# Tuning an antibody against a glutaredoxin, residue by residue

The target is a glutaredoxin family protein from Verrucomicrobiota, possibly a single domain of it: MKEKPIVYVKSGCPWCIEAEAYLKKKGIEYTVKEVRSDPAAMAEMVEISGQSKAPTMKLGGAVLADFGVEELVPFLAEQGVS

The starting binder is an antibody Fv: VH: QVQLKQSDAELVKPGASVKISCKASGYDVTSNGMHWVKQKPEQGLDWIGYILFLDDIIKYNEKFKDKVTLTADKSSSTASMHLNSLTSEDSAVYFCKRNTRKGSYWGQGTTLTVSS VL: DILMTQSHKFMSTSVGDRVSITCKASQDIDTDLAWYQQKPGRSPKVLIYSASNRHTGVPDRFTGSGSGTDFTLTISNVQSEDLTDYFCQQDAEVPFTFGVGTKLELK

Backbone model:
Amino acid sequence: MKEKPIVYVKSGCPWCIEAEAYLKKKGIEYTVKEVRSDPAAMAEMVEISGQSKAPTMKLGGAVLADFGVEELVPFLAEQGVS
Amino acid sequence: QVQLKQSDAELVKPGASVKISCKASGYDVTSNGMHWVKQKPEQGLDWIGYILFLDDIIKYNEKFKDKVTLTADKSSSTASMHLNSLTSEDSAVYFCKRNTRKGSYWGQGTTLTVSS
Amino acid sequence: DILMTQSHKFMSTSVGDRVSITCKASQDIDTDLAWYQQKPGRSPKVLIYSASNRHTGVPDRFTGSGSGTDFTLTISNVQSEDLTDYFCQQDAEVPFTFGVGTKLELK
């Protein structure tokens, strides 16, 4: 089974809200790291993606940075997550 | 192609209510929320709020929360905005828009005129 | 709420010139800024997203720059169809807010 996605979010971010709503509706379990209140999470997001905008997802060795749900859908398909 | 088609212009009396609709086509409506924007000629653009088709998440700009109710019907791909207790200050062009992370798509606008 | 300020309501230019329209945010919004063009009687059309990325089909003469609080839309080689209204909008946090717009006019 593939590793759980890690989703880096900023509280209040509309695209983060859309992304979490989508993942929950599809029954995809994931870990949330909130980057406004956790400097280590922000540093982690910047390290894996090269940028500081949320939402950003790490799924195994793959990273989807600064995304909308319209980008998340094909990314999940490429990674074998339905 | 992505299309957002809004209902026709409305001329209404003060105190009435109105429903402005926005029918989406050409994309999966569950991928993005539907946003609403008010434009008055001399005042520019005000963001009203958004609603997700996928679930019951709605966010309002606080200045509109007592004026506006947003609804969405996934089966018809239609988002609607209800405005209550209309006054002349509500006269404006209202737009629906699809916000993606890499752009936006706007409806053609619905002109609301509140006049006695 | 994040206030978006476009300091010039009107700007005069000539066809073929280079013009820069500015927008300032009241707090750091990283690159969460879009630029729109709106012609009279029409809905806005996105030109730039994420401060510097041209939306599909937007001519190369439109460039966006800036981050943090200070942003610029530059139009090189102004064409007659460019003489219209331009708005900035932040999409960092709700409520989304717009600048009041800059009307580009013929000198």

H: and L: mark the binder's heavy and light chains, and target residues have no prefix. Numbering is sequential along each chain. Nothing here is measured in a lab: every structure and outcome is a computed prediction.

The site includes a helical stretch from P14 to K25, loop residues around K53 and D66, and another helix bearing V69, E70 and E71. Initially, CDR-H1 and CDR-H2 lie along the first stretch, CDR-H3 reaches W15, D66 and E71, and the light chain meets P14, W15 and K53. Each design mutates the running best, which begins as the starting Fv.

## 1. H:L52→A

Applied to the running best, H:L52→A is predicted to disfavor binding. The CDR-H2 leucine rests against E18, whereas alanine makes no lasting target contact. New contacts from H:Y50 to E18 and H:I57 to A21 apparently cannot replace that nonpolar cover.

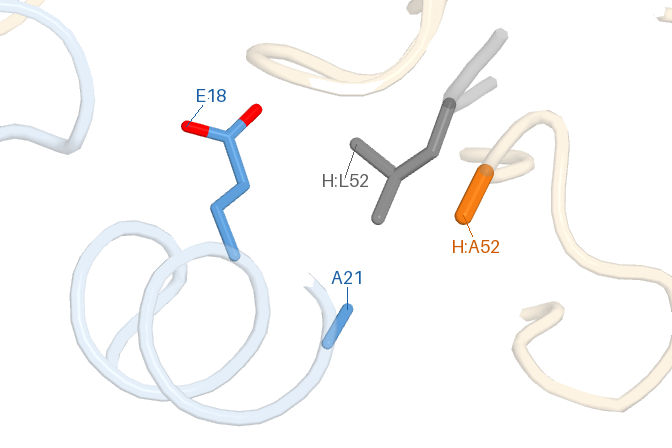
H:L52→A near E18 and A21, with the old side chain gray, the new one orange and target residues blue. Dashes in these pictures mark polar contacts in a single prediction; the text goes by what most predictions agree on, which may be fewer bonds.

## 2. H:L52→H

Carrying H:L52→H, the binder forms a weaker predicted interaction than the running best. Histidine still lies against E18, but H:I57 loses I17. Since both a smaller residue and a polar ring fall short, this spot seems to suit leucine's shape and hydrophobicity.

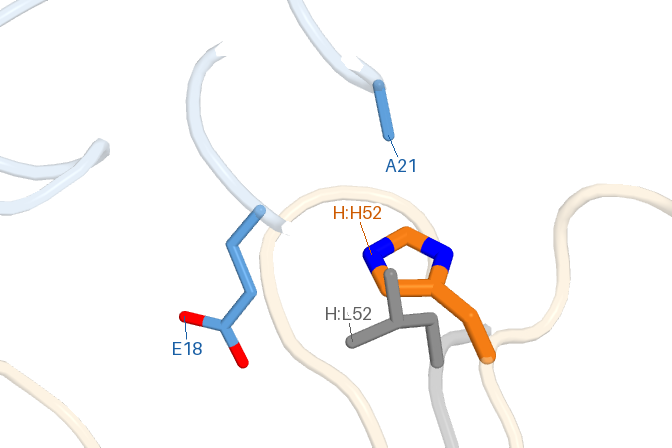
H:L52→H beside E18 and A21.

## 3. H:T100→V

The H:T100→V variant is expected to bind about the same. This CDR-H3 swap trades a hydroxyl for a methyl, and both residues lean on E70. The hydroxyl appears dispensable, though threonine stays.

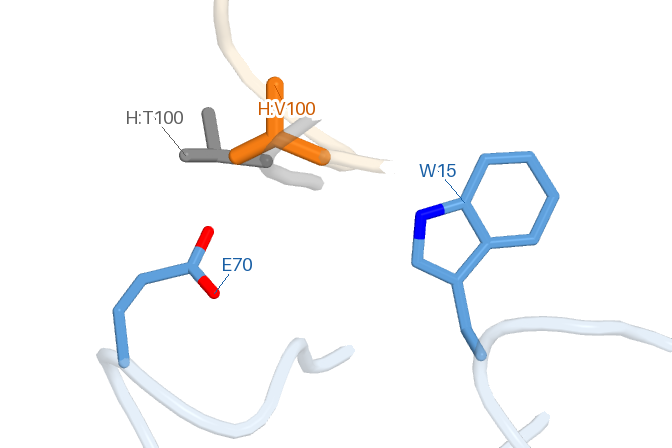
H:T100→V with W15 and E70.

## 4. L:S50→Y

L:S50→Y disfavors binding in the prediction. The CDR-L2 serine only grazes K53, while tyrosine reaches D66 and hydrogen-bonds to it. However, H:R101 loses its close packing with D66, and H:I57 loses I17. The bulky ring may intrude on a contact CDR-H3 already makes.

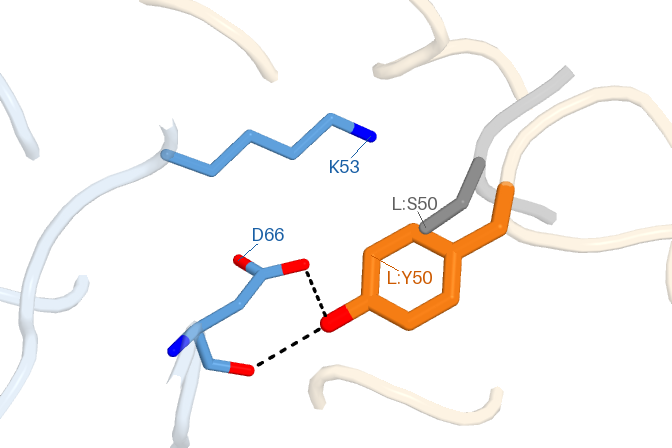
L:S50→Y near K53 and D66.

## 5. H:N32→H

With H:N32→H, the modelled interaction is weaker than that of the running best. The CDR-H1 asparagine hydrogen-bonds to E70, but histidine merely brushes E18, V69 and E70.

Elsewhere, gains include an H:R98 salt bridge to E70 and an H:T30 hydrogen bond to K25, while packing against I17, Y22 and D66 shifts or disappears. The ring may unsettle the fit of neighboring loops.

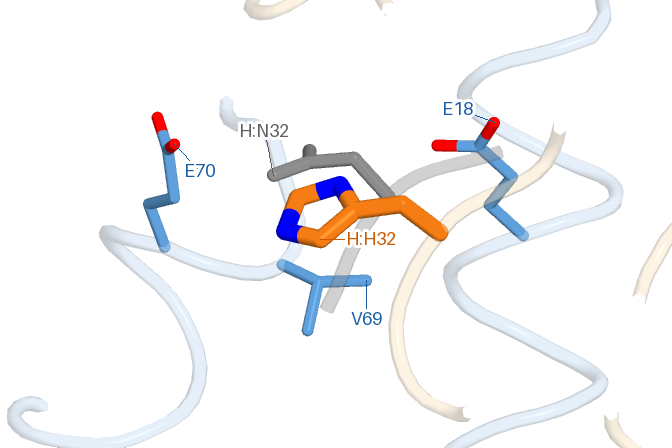
H:N32→H among E18, V69 and E70.

## 6. H:L54→M

The H:L54→M variant should bind about as well, according to the prediction. In CDR-H2, leucine touches Y22 and K25. Methionine keeps only K25, while L:V94 picks up P14. Either hydrophobic side chain seems acceptable, and leucine remains.

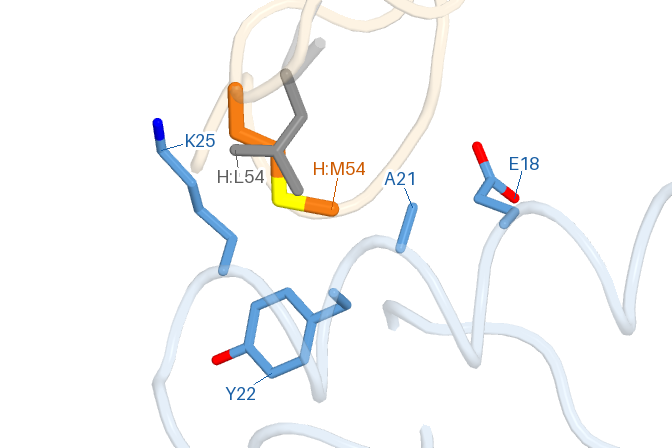
H:L54→M alongside E18, A21, Y22 and K25.

## 7. H:D55→L

Applied to the running best, H:D55→L is computed to disfavor binding. The CDR-H2 aspartate hardly reaches A21. Leucine settles against it, while H:I57 loses I17. The contacts do not clearly explain the decline, though removing a negative charge near the target's K24 and K25 could contribute.

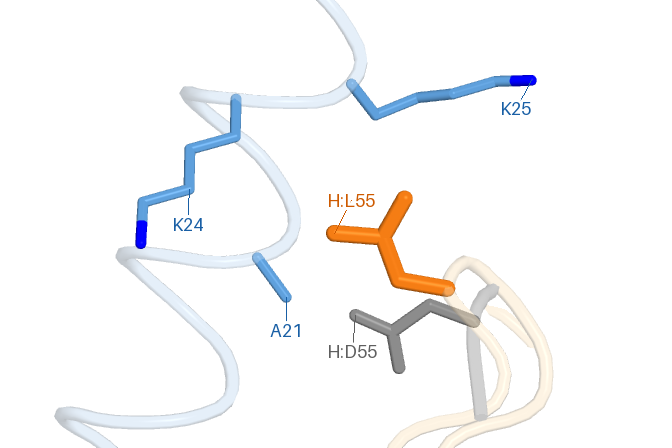
H:D55→L near A21, K24 and K25.

## 8. H:Y50→K

Carrying H:Y50→K, the binder roughly matches the running best in predicted strength. This CDR-H2 tyrosine skims I17, whereas lysine forms a salt bridge with E18. L:D91 gains a backbone hydrogen bond to W15, but H:G33 loses its own to E18, and H:I57 loses I17. Gains and losses plausibly cancel, so the starting Fv remains the running best.

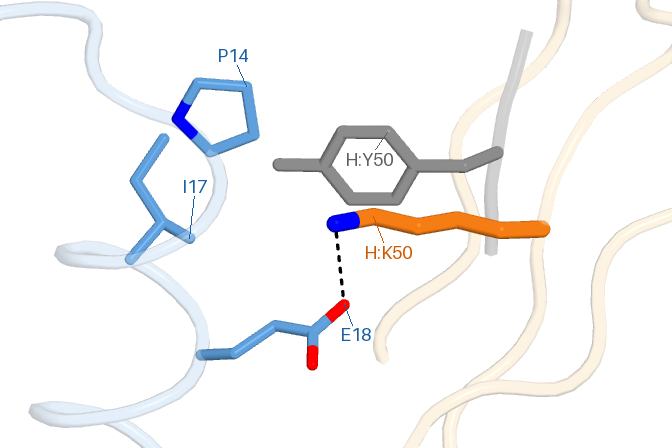
H:Y50→K with P14, I17 and E18.

## 9. H:K102→R

Here the prediction is that the H:K102→R variant binds better. In CDR-H3, lysine lies against E71 and forms a salt bridge with it. Arginine keeps that bridge, adds one to D66 and hydrogen-bonds to the D66 backbone.

The charge is unchanged, so the gain probably comes from arginine's broad guanidinium group, which can serve several acceptors at once. This design becomes the running best.

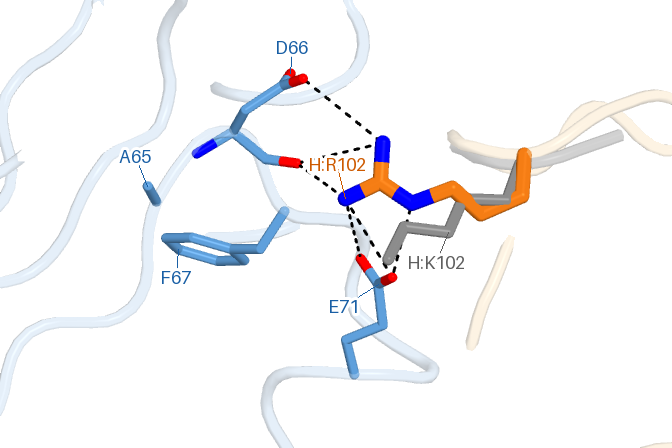
H:K102→R with A65, D66, F67 and E71.

## 10. L:S50→E

On the new running best, L:S50→E is predicted to be binding-neutral. Serine now hydrogen-bonds to K53. Glutamate gives up that bond and sits near the like-charged D66, but a new salt bridge from L:D30 to K53 may compensate. Serine stays.

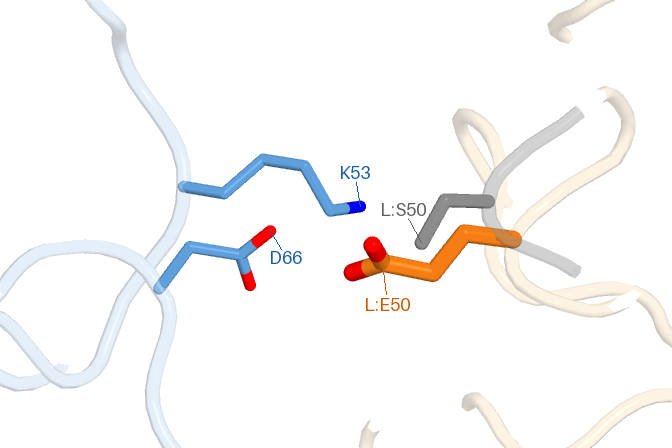
L:S50→E near K53 and D66.

## 11. H:K59→P

With H:K59→P, the computed interaction is comparable to that of the running best. Neither residue holds a contact with the target, which probably explains why this CDR-H2 position tolerates so different a side chain. The mutation is not kept.

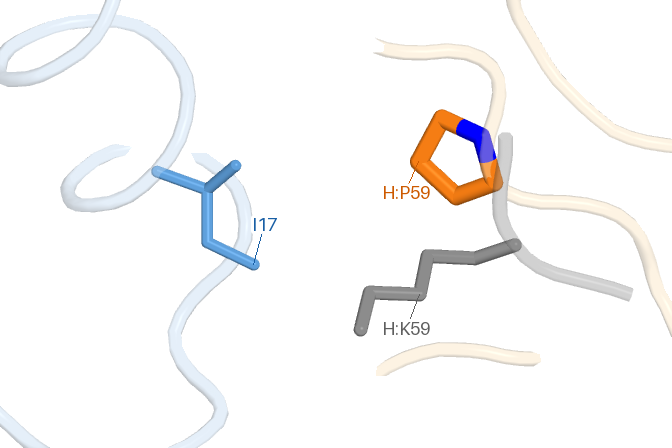
H:K59→P, shown with I17.

## 12. L:A92→E

The L:A92→E variant is expected to bind better. The CDR-L3 alanine only skirts G12, C13, P14 and R36. Glutamate forms salt bridges with K10 and R36, and also lies against R36 and makes a backbone hydrogen bond with it. An acid seems well matched to this previously underused basic patch.

The wider interface adjusts too: H:H35 meets P14, L:V94 meets G12, and H:N99 gains a backbone hydrogen bond to W15. H:N32, H:T100 and H:R101 all release E70, yet the design comes out ahead. It becomes the running best, carrying H:K102→R with it.

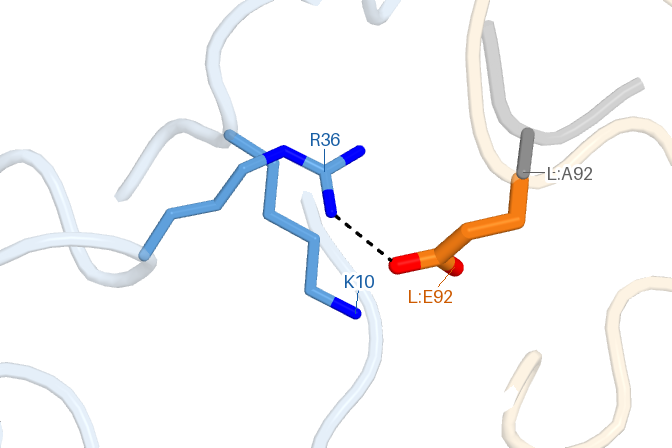
L:A92→E with K10 and R36.

## 13. H:R101→K

Applied to this running best, H:R101→K is modelled as binding-neutral. The CDR-H3 arginine nestles against W15, D66 and F67, hydrogen-bonds to the A54 backbone and forms a salt bridge with D66. Lysine preserves all of these, amid small shifts elsewhere. A long chain with a positive tip appears sufficient, and arginine is retained.

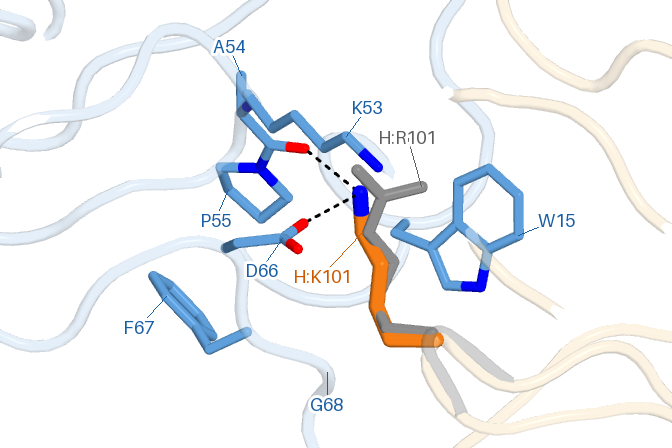
H:R101→K surrounded by W15, K53, A54, D66 and F67.

## 14. H:N99→S

Carrying H:N99→S, the binder has about the same predicted affinity as the running best. Serine loses this CDR-H3 asparagine's packing against W15 but keeps the backbone hydrogen bond, which may be the more useful contact. H:Y50 gains a hydrogen bond to E18, while L:E93 releases R36 and L:V94 releases G12. Asparagine stays.

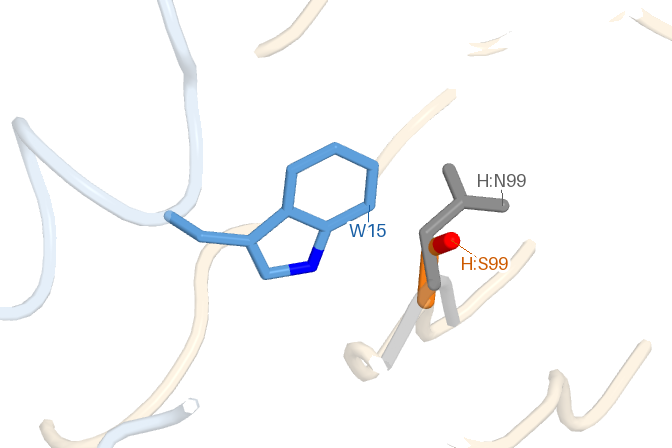
H:N99→S beside W15.

## 15. H:R101→S

The H:R101→S variant is predicted to bind far worse. Serine hydrogen-bonds to E71 but abandons arginine's contacts with W15, A54, D66 and F67. The backbone bond to W15 passes from H:N99 to H:T100, H:N32 regains E70, and CDR-L3 loosens at G12 and R36.

Since lysine is tolerated, the loss likely reflects missing length, missing charge or both. These designs cannot separate the two.

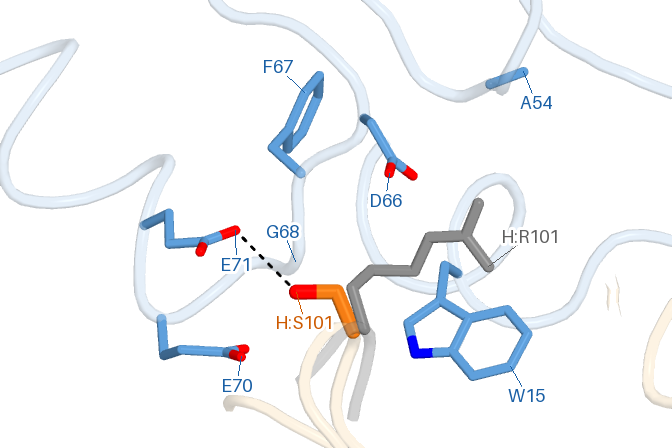
H:R101→S with W15, A54, D66, F67 and E71.

## The resulting Fv

The best design overall is design 12, combining H:K102→R and L:A92→E: VH: QVQLKQSDAELVKPGASVKISCKASGYDVTSNGMHWVKQKPEQGLDWIGYILFLDDIIKYNEKFKDKVTLTADKSSSTASMHLNSLTSEDSAVYFCKRNTRRGSYWGQGTTLTVSS VL: DILMTQSHKFMSTSVGDRVSITCKASQDIDTDLAWYQQKPGRSPKVLIYSASNRHTGVPDRFTGSGSGTDFTLTISNVQSEDLTDYFCQQDEEVPFTFGVGTKLELK

Its modelled interface is confident, and it is predicted to bind far better than the starting Fv.

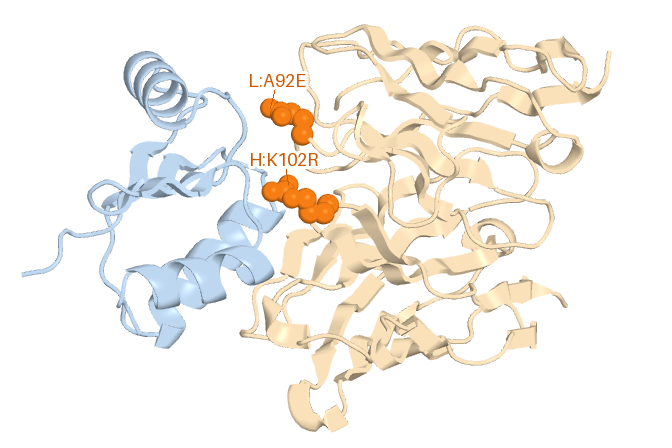
The final complex, with the target pale blue, the binder pale orange and the mutated side chains as orange spheres.

## What this target wants

The predictions favor a long, positive side chain at H:101, either arginine or lysine, lying against W15 and F67 and pairing with D66. At H:102 they favor arginine, which spans D66 and E71. Across the site, they favor glutamate at L:92, facing K10 and R36.

Along the helix from E18 to K25, the preference is for leucine at H:52 and leucine or methionine at H:54. The final model also has L:D32 paired with K53 and L:F96 against P14 and W15, though neither position was varied. The swaps tried at H:50, H:59, H:99 and H:100 make little predicted difference.

Above all, the predictions argue against a short, uncharged residue such as serine at H:101. They also disfavor alanine or histidine at H:52, histidine at H:32, leucine at H:55 and tyrosine at L:50. An added contact is no guarantee of better predicted binding, so weigh each against those it displaces.